# Editing a nanobody against a Vibrio DUF2750 domain-containing protein

The target is a DUF2750 domain-containing protein from Vibrio.

Target sequence: MSKLTSDIQANLDLFVAETKKNSLVWGLRNEEGWLSCDSTEFENSEVMPFWSAKEDAQAHNVEEWADFEVLEIPLDIFVEDWLLTLSEDGVLVGTNWNAQLEGKEVEPSDLAKMYLD

Starting nanobody, numbered sequentially along the chain: DVQLVESGGGLVQAGGSLRLSCAASGFTFSRYAMYWGRQAPGKGREWVSGIIRSGTTAYYASSVKGRFTISRDNAKNTLYLQMNNLKPEDTALYYCATTRLFLFGSYLYFEYWGQGTQVTVSS

Predicted complex (target, then binder):
């Protein structure tokens, strides 16, 4: 059962807590690459969304995203490799976007700091 | 401009060893994850091993774990595969690949591949 709500700050807090607990992050990928979207908050910025629960990612591989596959990413790889790489590329991270695709767009370096403590 | 050039393949008896190299150019090697894959005659591509950009964490297919060791030298822009205790079923064209973000256990999403180096293991 999904724990995501319209409270996007709570969904971000849940992302960090659940990924720490389960050591996994979930994303969407097809043969062309990982799903990315235009930022709704920042002009000319890309956002790559991720979820802390498989079911919440699966809610989005429908309609225009039906060719995407839900894939797990080990948390150590996500923090050590992905967040550094996304920061270098200027790509924001979407954390636990709800069924209406509402959620935080976080700088990778800011998200990484949440795992240091 | 991405170029990946494999070398070190050859004919070897079962139980033997080979060390493969992959020379990379046309991108900032130290910012990319690197992989070895293989394709046996008449079979699809198989993911063999991957290593994150720092070189500190590596992953292996179950069929090669304990026998193969992936490594990288970011100063030399070179990826390696040390293959020990080779078996006839290891016979394949071995190629290296790269991605910007590390992919665990899947060869279907790699965009850049080298030409490959042939490894043939006789029984």
């Amino acid at each position: 059962m999904s724990k995501l709500t319209s409270d996007i700050q709570a969904n971000l807090d849940l992302f960090v807590a659940e990924t720490k607990k389960n050591s996994l992050v979930w994303g969407l990928r097809n043969e062309e690459g990982w799903l990315s979207c235009d930022s709704t908050e920042f002009e000319n910025s890309e956002v790559m969304p991720f979820w802390s629960a498989k079911e919440d990612a699966q809610a989005h591989n429908v309609e225009e995203w039906a060719d995407f596959e839900v894939l797990e990413i080990p948390l150590d790889i996500f923090v050590e490799d992905w967040l550094l790489t996304l920061s270098e590329d200027g790509v924001l991270v979407g954390t636990n976007w709800n069924a209406q695709l509402e959620g935080k767009e976080v700088e990778p370096s800011d998200l990484a700091k949440m795992y240091l403590d | 401009d991405v170029q990946l050039v494999e070398s070190g393949g050859g004919l070897v008896q079962a139980g033997g060893s080979l060390r493969l190299s992959c020379a990379a150019s046309g991108f900032t090697f130290s910012r990319y994850a690197m992989y070895w894959g293989r394709q046996a005659p008449g079979k699809g591509r198989e993911w063999v091993s991957g290593i994150i950009r720092s070189g500190t964490t590596a992953y292996y297919a179950s069929s090669v774990k304990g026998r193969f060791t992936i490594s990288r030298d970011n100063a030399k822009n070179t990826l390696y595969l040390q293959m020990n205790n080779l078996k006839p079923e290891d016979t394949a064209l071995y190629y290296c690949a790269t991605t910007r973000l590390f992919l665990f256990g899947s060869y279907l999403y790699f965009e850049y591949w080298g030409q490959g180096t042939q490894v043939t293991v006789s029984s």

All structures and outcomes here come from computational prediction and scoring of the interface, and none is confirmed by experiment.

## Design 1: R31H, F102W

In the starting template, CDR1's Arg31 forms a salt bridge with target Glu88. CDR3's Phe102 rests on target Ile77 and makes backbone hydrogen bonds to Asp81 and Trp82.

The design is inferior by the score and is dropped. It has no reliable placement on the target, so the cause is uncertain: histidine may give up the charge pair, or tryptophan may be too bulky.

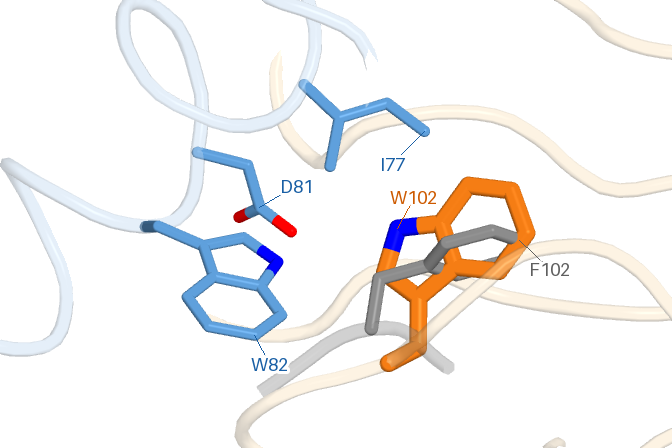
F102W beside target Ile77, Asp81 and Trp82, with the old side chain gray, the new one orange and the target's residues blue. Only one of the repeated predictions is pictured each time, with dashes for its possible hydrogen bonds; the text follows the consensus of the predictions, so the two can differ.

## Design 2: L101V

Leu101 in CDR3 sits against a largely hydrophobic target patch of Met48, Trp82, Thr85 and Leu86.

The modelled interface deteriorates sharply, and leucine stays. No dependable binding mode emerges, but this lone edit marks a sensitive position. Valine, shorter and branched near the backbone, probably cannot reach far enough into the patch.

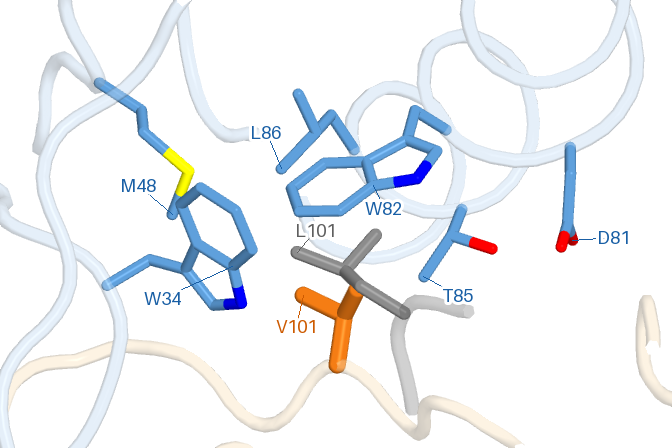
L101V among target Trp34, Met48, Trp82, Thr85 and Leu86.

## Design 3: R100F, F102Y, Y109K, E111M

All four edits are in CDR3. Arg100 touches target Thr85 and pairs with Glu88 and Asp89. Phe102 meets target Ile77, Tyr109 lies against target Arg29 and Glu31, and Glu111 has no steady partner.

By the score this is far inferior, so the template stands. The predicted placement is unreliable. Removing a positive charge from two carboxylates is a plausible cause, though the edits cannot be separated.

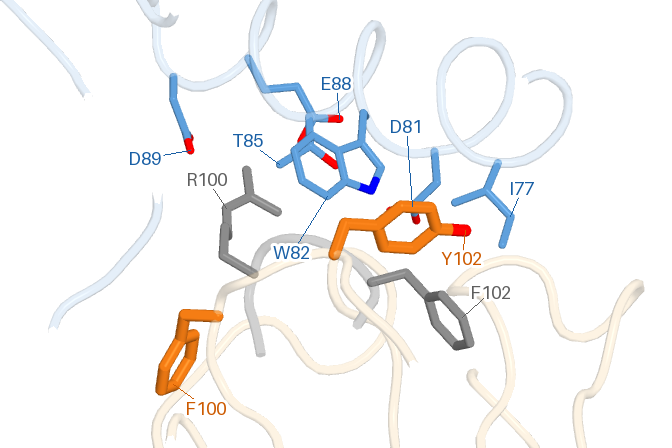
R100F and F102Y laid onto the template's pose, near target Ile77, Trp82, Glu88 and Asp89.

## Design 4: R31N, I52K

Arg31 pairs with target Glu88, while CDR2's Ile52 only grazes target Ile77, Glu80 and Asp81.

A large deterioration of the modelled interface rules this design out, and the model cannot dock it convincingly. Lysine might seem suited to acidic neighbours, but it may be costly to bury here, and asparagine cannot replace Arg31's charge.

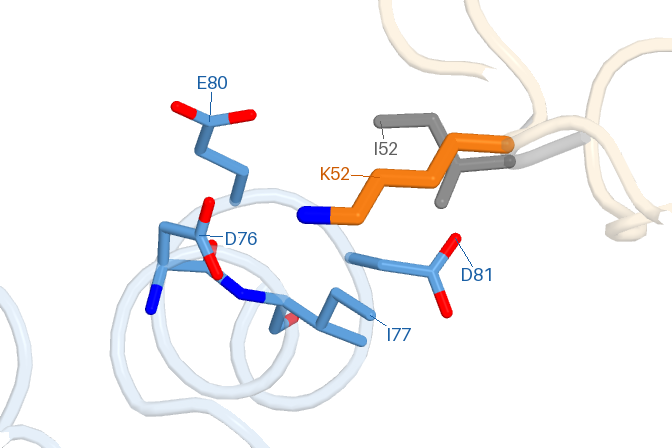
I52K laid onto the template's pose, near target Asp76, Ile77, Glu80 and Asp81.

## Design 5: L101F, F104P

Leu101 occupies the target patch around Met48 and Trp82. Phe104, also in CDR3, makes no lasting contact.

The modelled interface improves, and this becomes the template. Phe101 keeps leucine's partners and adds target Trp34, while Pro104 meets target Ile77. Binder Leu103 gains target Ile73 and Trp82, and binder Arg53 trades packing against target Asp81 for a salt bridge. The ring probably fills the patch better, and proline may stiffen the loop; either could account for the gain.

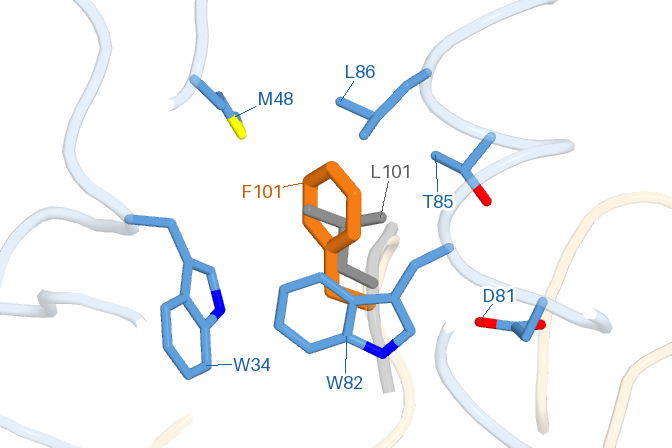
L101F among target Trp34, Met48, Trp82, Thr85 and Leu86.

## Design 6: Y59R, R100A

CDR2's Tyr59 leans on target Ile77, and Arg100 bridges to target Glu88 and Asp89.

The result is far inferior by the score and is discarded, with no trustworthy pose to inspect. Alanine cannot form salt bridges, and arginine is probably a poorer cover for isoleucine than an aromatic ring.

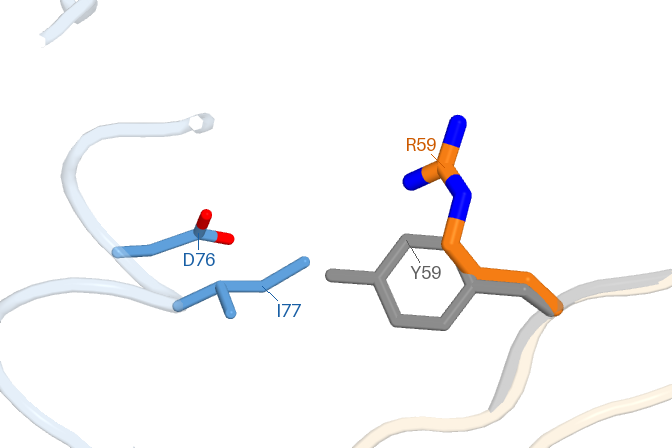
Y59R laid onto the template's pose, beside target Asp76 and Ile77.

## Design 7: T56S

Thr56 in CDR2 has no consistent contact with the target.

The score is essentially unchanged, and the template keeps threonine. Serine finds no partner either, although binder Tyr109 picks up target Leu71. The missing methyl group appears to matter little.

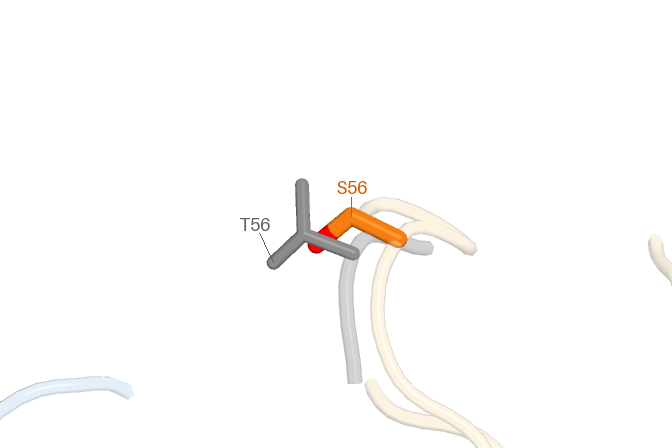
T56S, with no target residue near enough to draw.

## Design 8: R31Y, A33S, R100K, F102I

Arg31 touches target Glu88, while CDR1's Ala33 has no steady partner. Arg100 pairs with target Glu88 and Asp89, and Phe102 engages target Ile77, Asp81 and Trp82.

The modelled interface deteriorates greatly, and nothing is kept. Ser33 gains a hydrogen bond to target Asp81, but Tyr31 loses contact. Lys100 holds target Thr85 and Asp89 without Glu88. Ile102 touches target Asp81 but loses the backbone bond to it, along with the Ile77 contact. Together these losses suggest that conserving charge or hydrophobicity is not enough when shape changes.

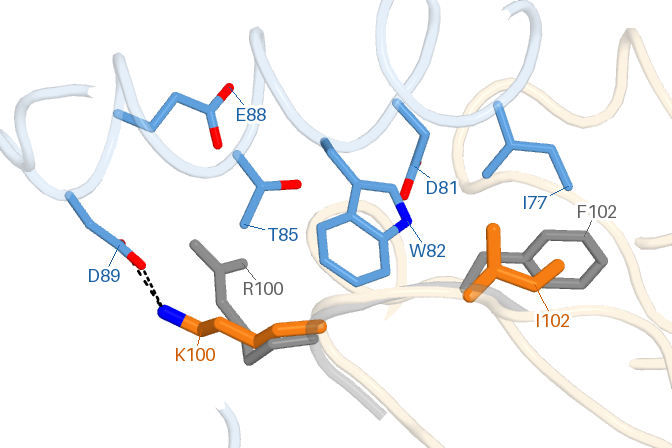
R100K and F102I near target Ile77, Asp81, Trp82, Glu88 and Asp89.

## Design 9: R31K, R100L, F101I, Y109G

Arg31 and Arg100 face the target's acidic Glu88 and Asp89 region. Phe101 fills the hydrophobic patch, and Tyr109 rests against target Arg29.

This design is set aside as far inferior by the score, and its placement is uncertain. Losing two aromatic rings and the charge at position 100 offers several possible causes.

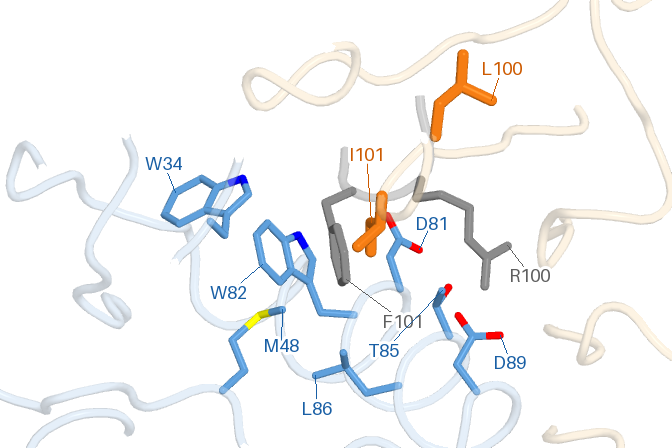
F101I and R100L near target Trp34, Met48, Trp82, Thr85 and Asp89.

## Design 10: A33E

The small Ala33 in CDR1 makes no regular contact with the target.

The modelled interface deteriorates severely, so alanine remains. Glu33 presses against target Asp81, binder Phe102 loses its backbone bond to that aspartate, and binder Leu103 leaves target Trp82. Charge repulsion and crowding are the likely reasons: even a position without contacts can be tightly constrained.

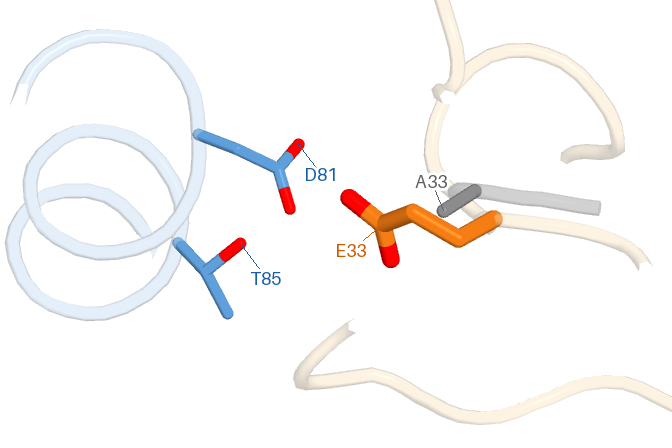
A33E beside target Asp81 and Thr85.

## Design 11: R31L, R53S, R100S, F101Y

Arg31 touches target Glu88. CDR2's Arg53 bonds with target Asp81, Thr85 and Glu88, Arg100 pairs with target Glu88 and Asp89, and Phe101 occupies the hydrophobic patch.

The score rates this far inferior, leaving the template in place, and no clear pose is predicted. Stripping three arginines from an acidic interface probably hurts, as might burying tyrosine's hydroxyl.

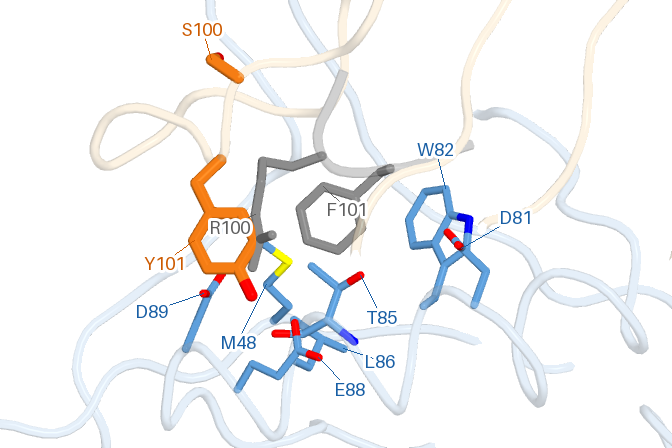
F101Y and R100S laid onto the template's pose, near target Met48, Trp82, Glu88 and Asp89.

## Design 12: L108E

Leu108 in CDR3 has no stable partner on the target.

The design is superior by the score, and Glu108 joins the template. It makes no steady contact either. Binder Tyr109 gains target Leu71, but that also happens in design 7 without benefit, so the contacts do not explain the improvement.

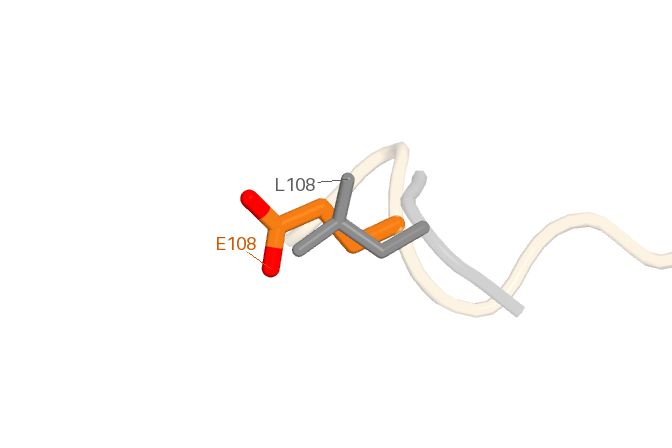
L108E, with no target residue close enough to show.

## Design 13: R53L, S54T, T57S, Y107V

In this template, Arg53 touches target Leu84 and pairs with Glu88. Its CDR2 neighbour Thr57 brushes target Glu80, while Ser54 and CDR3's Tyr107 lack steady contacts.

The modelled interface improves greatly, and all four edits carry forward. Leu53 lies against target Asp81 and Leu84, with a backbone hydrogen bond to Asp81. Ser57 hydrogen-bonds to target Glu80, Thr54 skims target Leu84, and Val107 remains free. Binder Ile52 and Phe102 also settle against target Asp81, though binder Glu108 now sits near the like-charged target Glu69. A closer fit of CDR2 along the helix may explain the gain, but no edit is isolated.

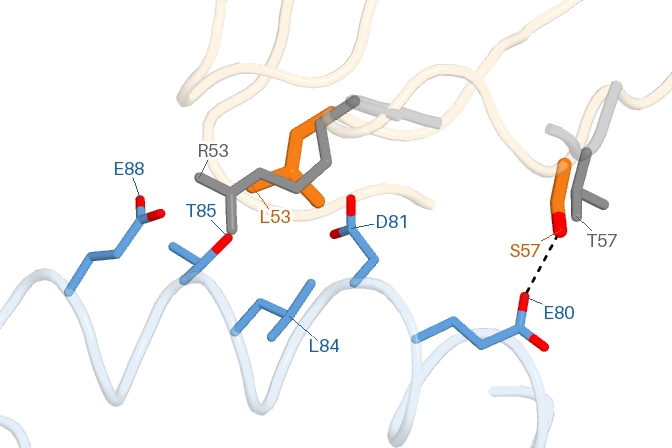
R53L and T57S near target Glu80, Asp81, Leu84, Thr85 and Glu88.

## Design 14: I52L, Y109L

Ile52 now contacts target Glu80 and Asp81. Tyr109 lies against target Arg29 and Leu71 and hydrogen-bonds to Glu69.

The pair proves far inferior by the score and is rejected. Leu52 retains only target Asp81, Leu109 retains only target Arg29, and binder Leu53 loses its backbone bond. Leucine lacks tyrosine's reach and hydroxyl, and altered branching at position 52 may shift CDR2.

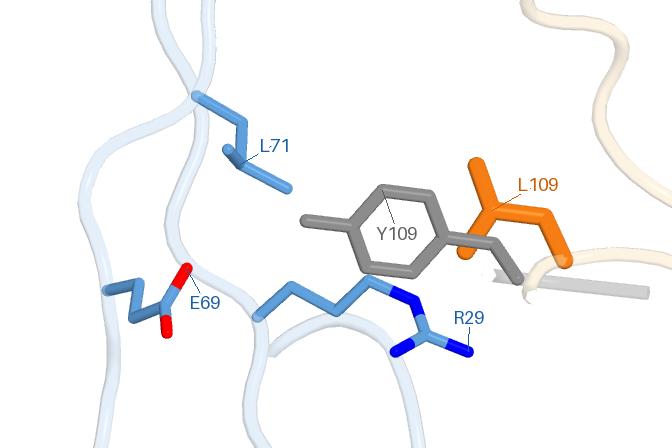
Y109L beside target Arg29, Glu69 and Leu71.

## Design 15: R31S, L53R

Arg31 forms a salt bridge with target Glu88, and Leu53 contacts target Asp81 and Leu84.

The score holds about level, and the template is retained. Ser31 hydrogen-bonds to target Glu88, while Arg53 forms a salt bridge with it and contacts target Leu84 and Thr85. One arginine may compensate for the other, which also cautions against crediting Leu53 alone for design 13.

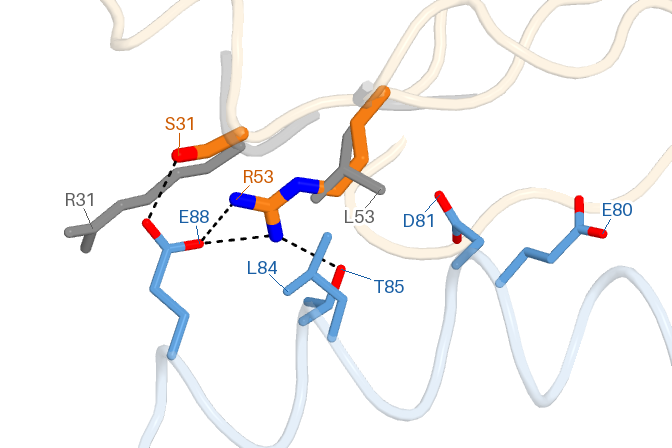
L53R and R31S near target Asp81, Leu84, Thr85 and Glu88.

## Design 16: Y59A, L103N

Tyr59 covers target Ile77 and hydrogen-bonds to Asp76. CDR3's Leu103 rests on target Trp34.

The modelled interface deteriorates steeply, and neither edit is adopted. Ala59 loses contact, Asn103 scarcely reaches target Trp34, and binder Ser57 loses its bond to target Glu80. Reduced nonpolar packing at either site probably contributes.

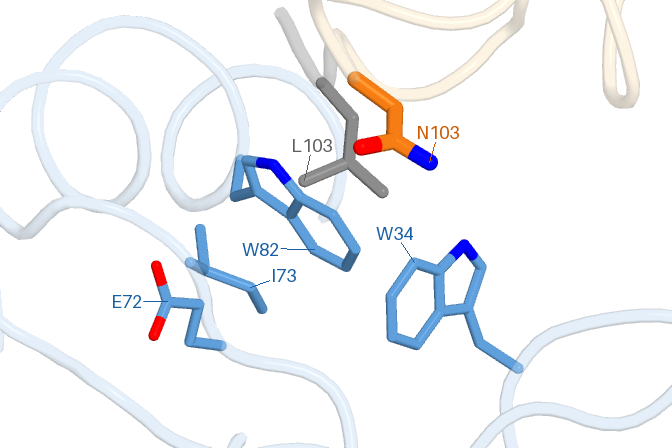
L103N near target Trp34, Glu72, Ile73 and Trp82.

## What the predictions favor

The best overall is design 13, far superior to the start by the score and confidently modelled. It carries R53L, S54T, T57S, L101F, F104P, Y107V and L108E.

Final sequence: DVQLVESGGGLVQAGGSLRLSCAASGFTFSRYAMYWGRQAPGKGREWVSGIILTGTSAYYASSVKGRFTISRDNAKNTLYLQMNNLKPEDTALYYCATTRFFLPGSVEYFEYWGQGTQVTVSS

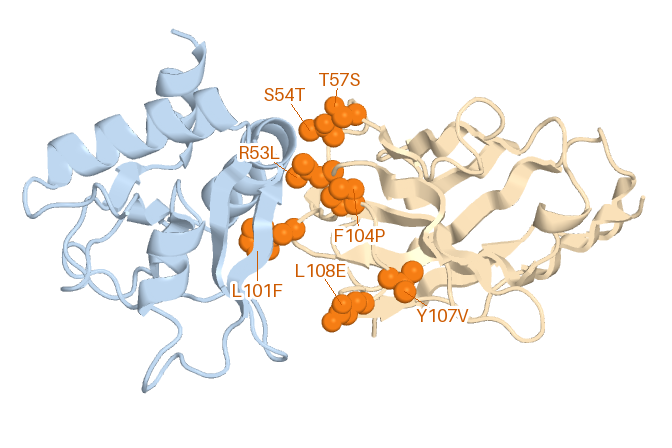
The final complex, with the target pale blue, the binder pale orange and side chains that differ from the start as orange spheres.

The predictions favor a hydrophobic CDR3 core. Binder position 101 suits a large nonpolar side chain, with phenylalanine reaching target Trp34, Met48, Trp82, Thr85 and Leu86. Beside it, Phe102 and Pro104 cover target Ile77, and Leu103 meets target Trp34.

Around that core, they favor partners for the target's acidic residues: Arg100 for target Asp89, an arginine at binder position 31 or 53 for target Glu88, and hydroxyls from binder Ser57, Tyr59 and Tyr109 for target Glu80, Asp76 and Glu69, respectively. Binder Ile52 fits closely against target Asp81, which also takes backbone hydrogen bonds from CDR2 and CDR3.

The clearest things to avoid in the binder are shortening position 101 to valine and placing glutamate at 33. Every design that replaces Ile52, Tyr59, Arg100, Phe102, Leu103 or Tyr109 is also predicted to be inferior, though always with other edits alongside, so the case for keeping each one is less direct.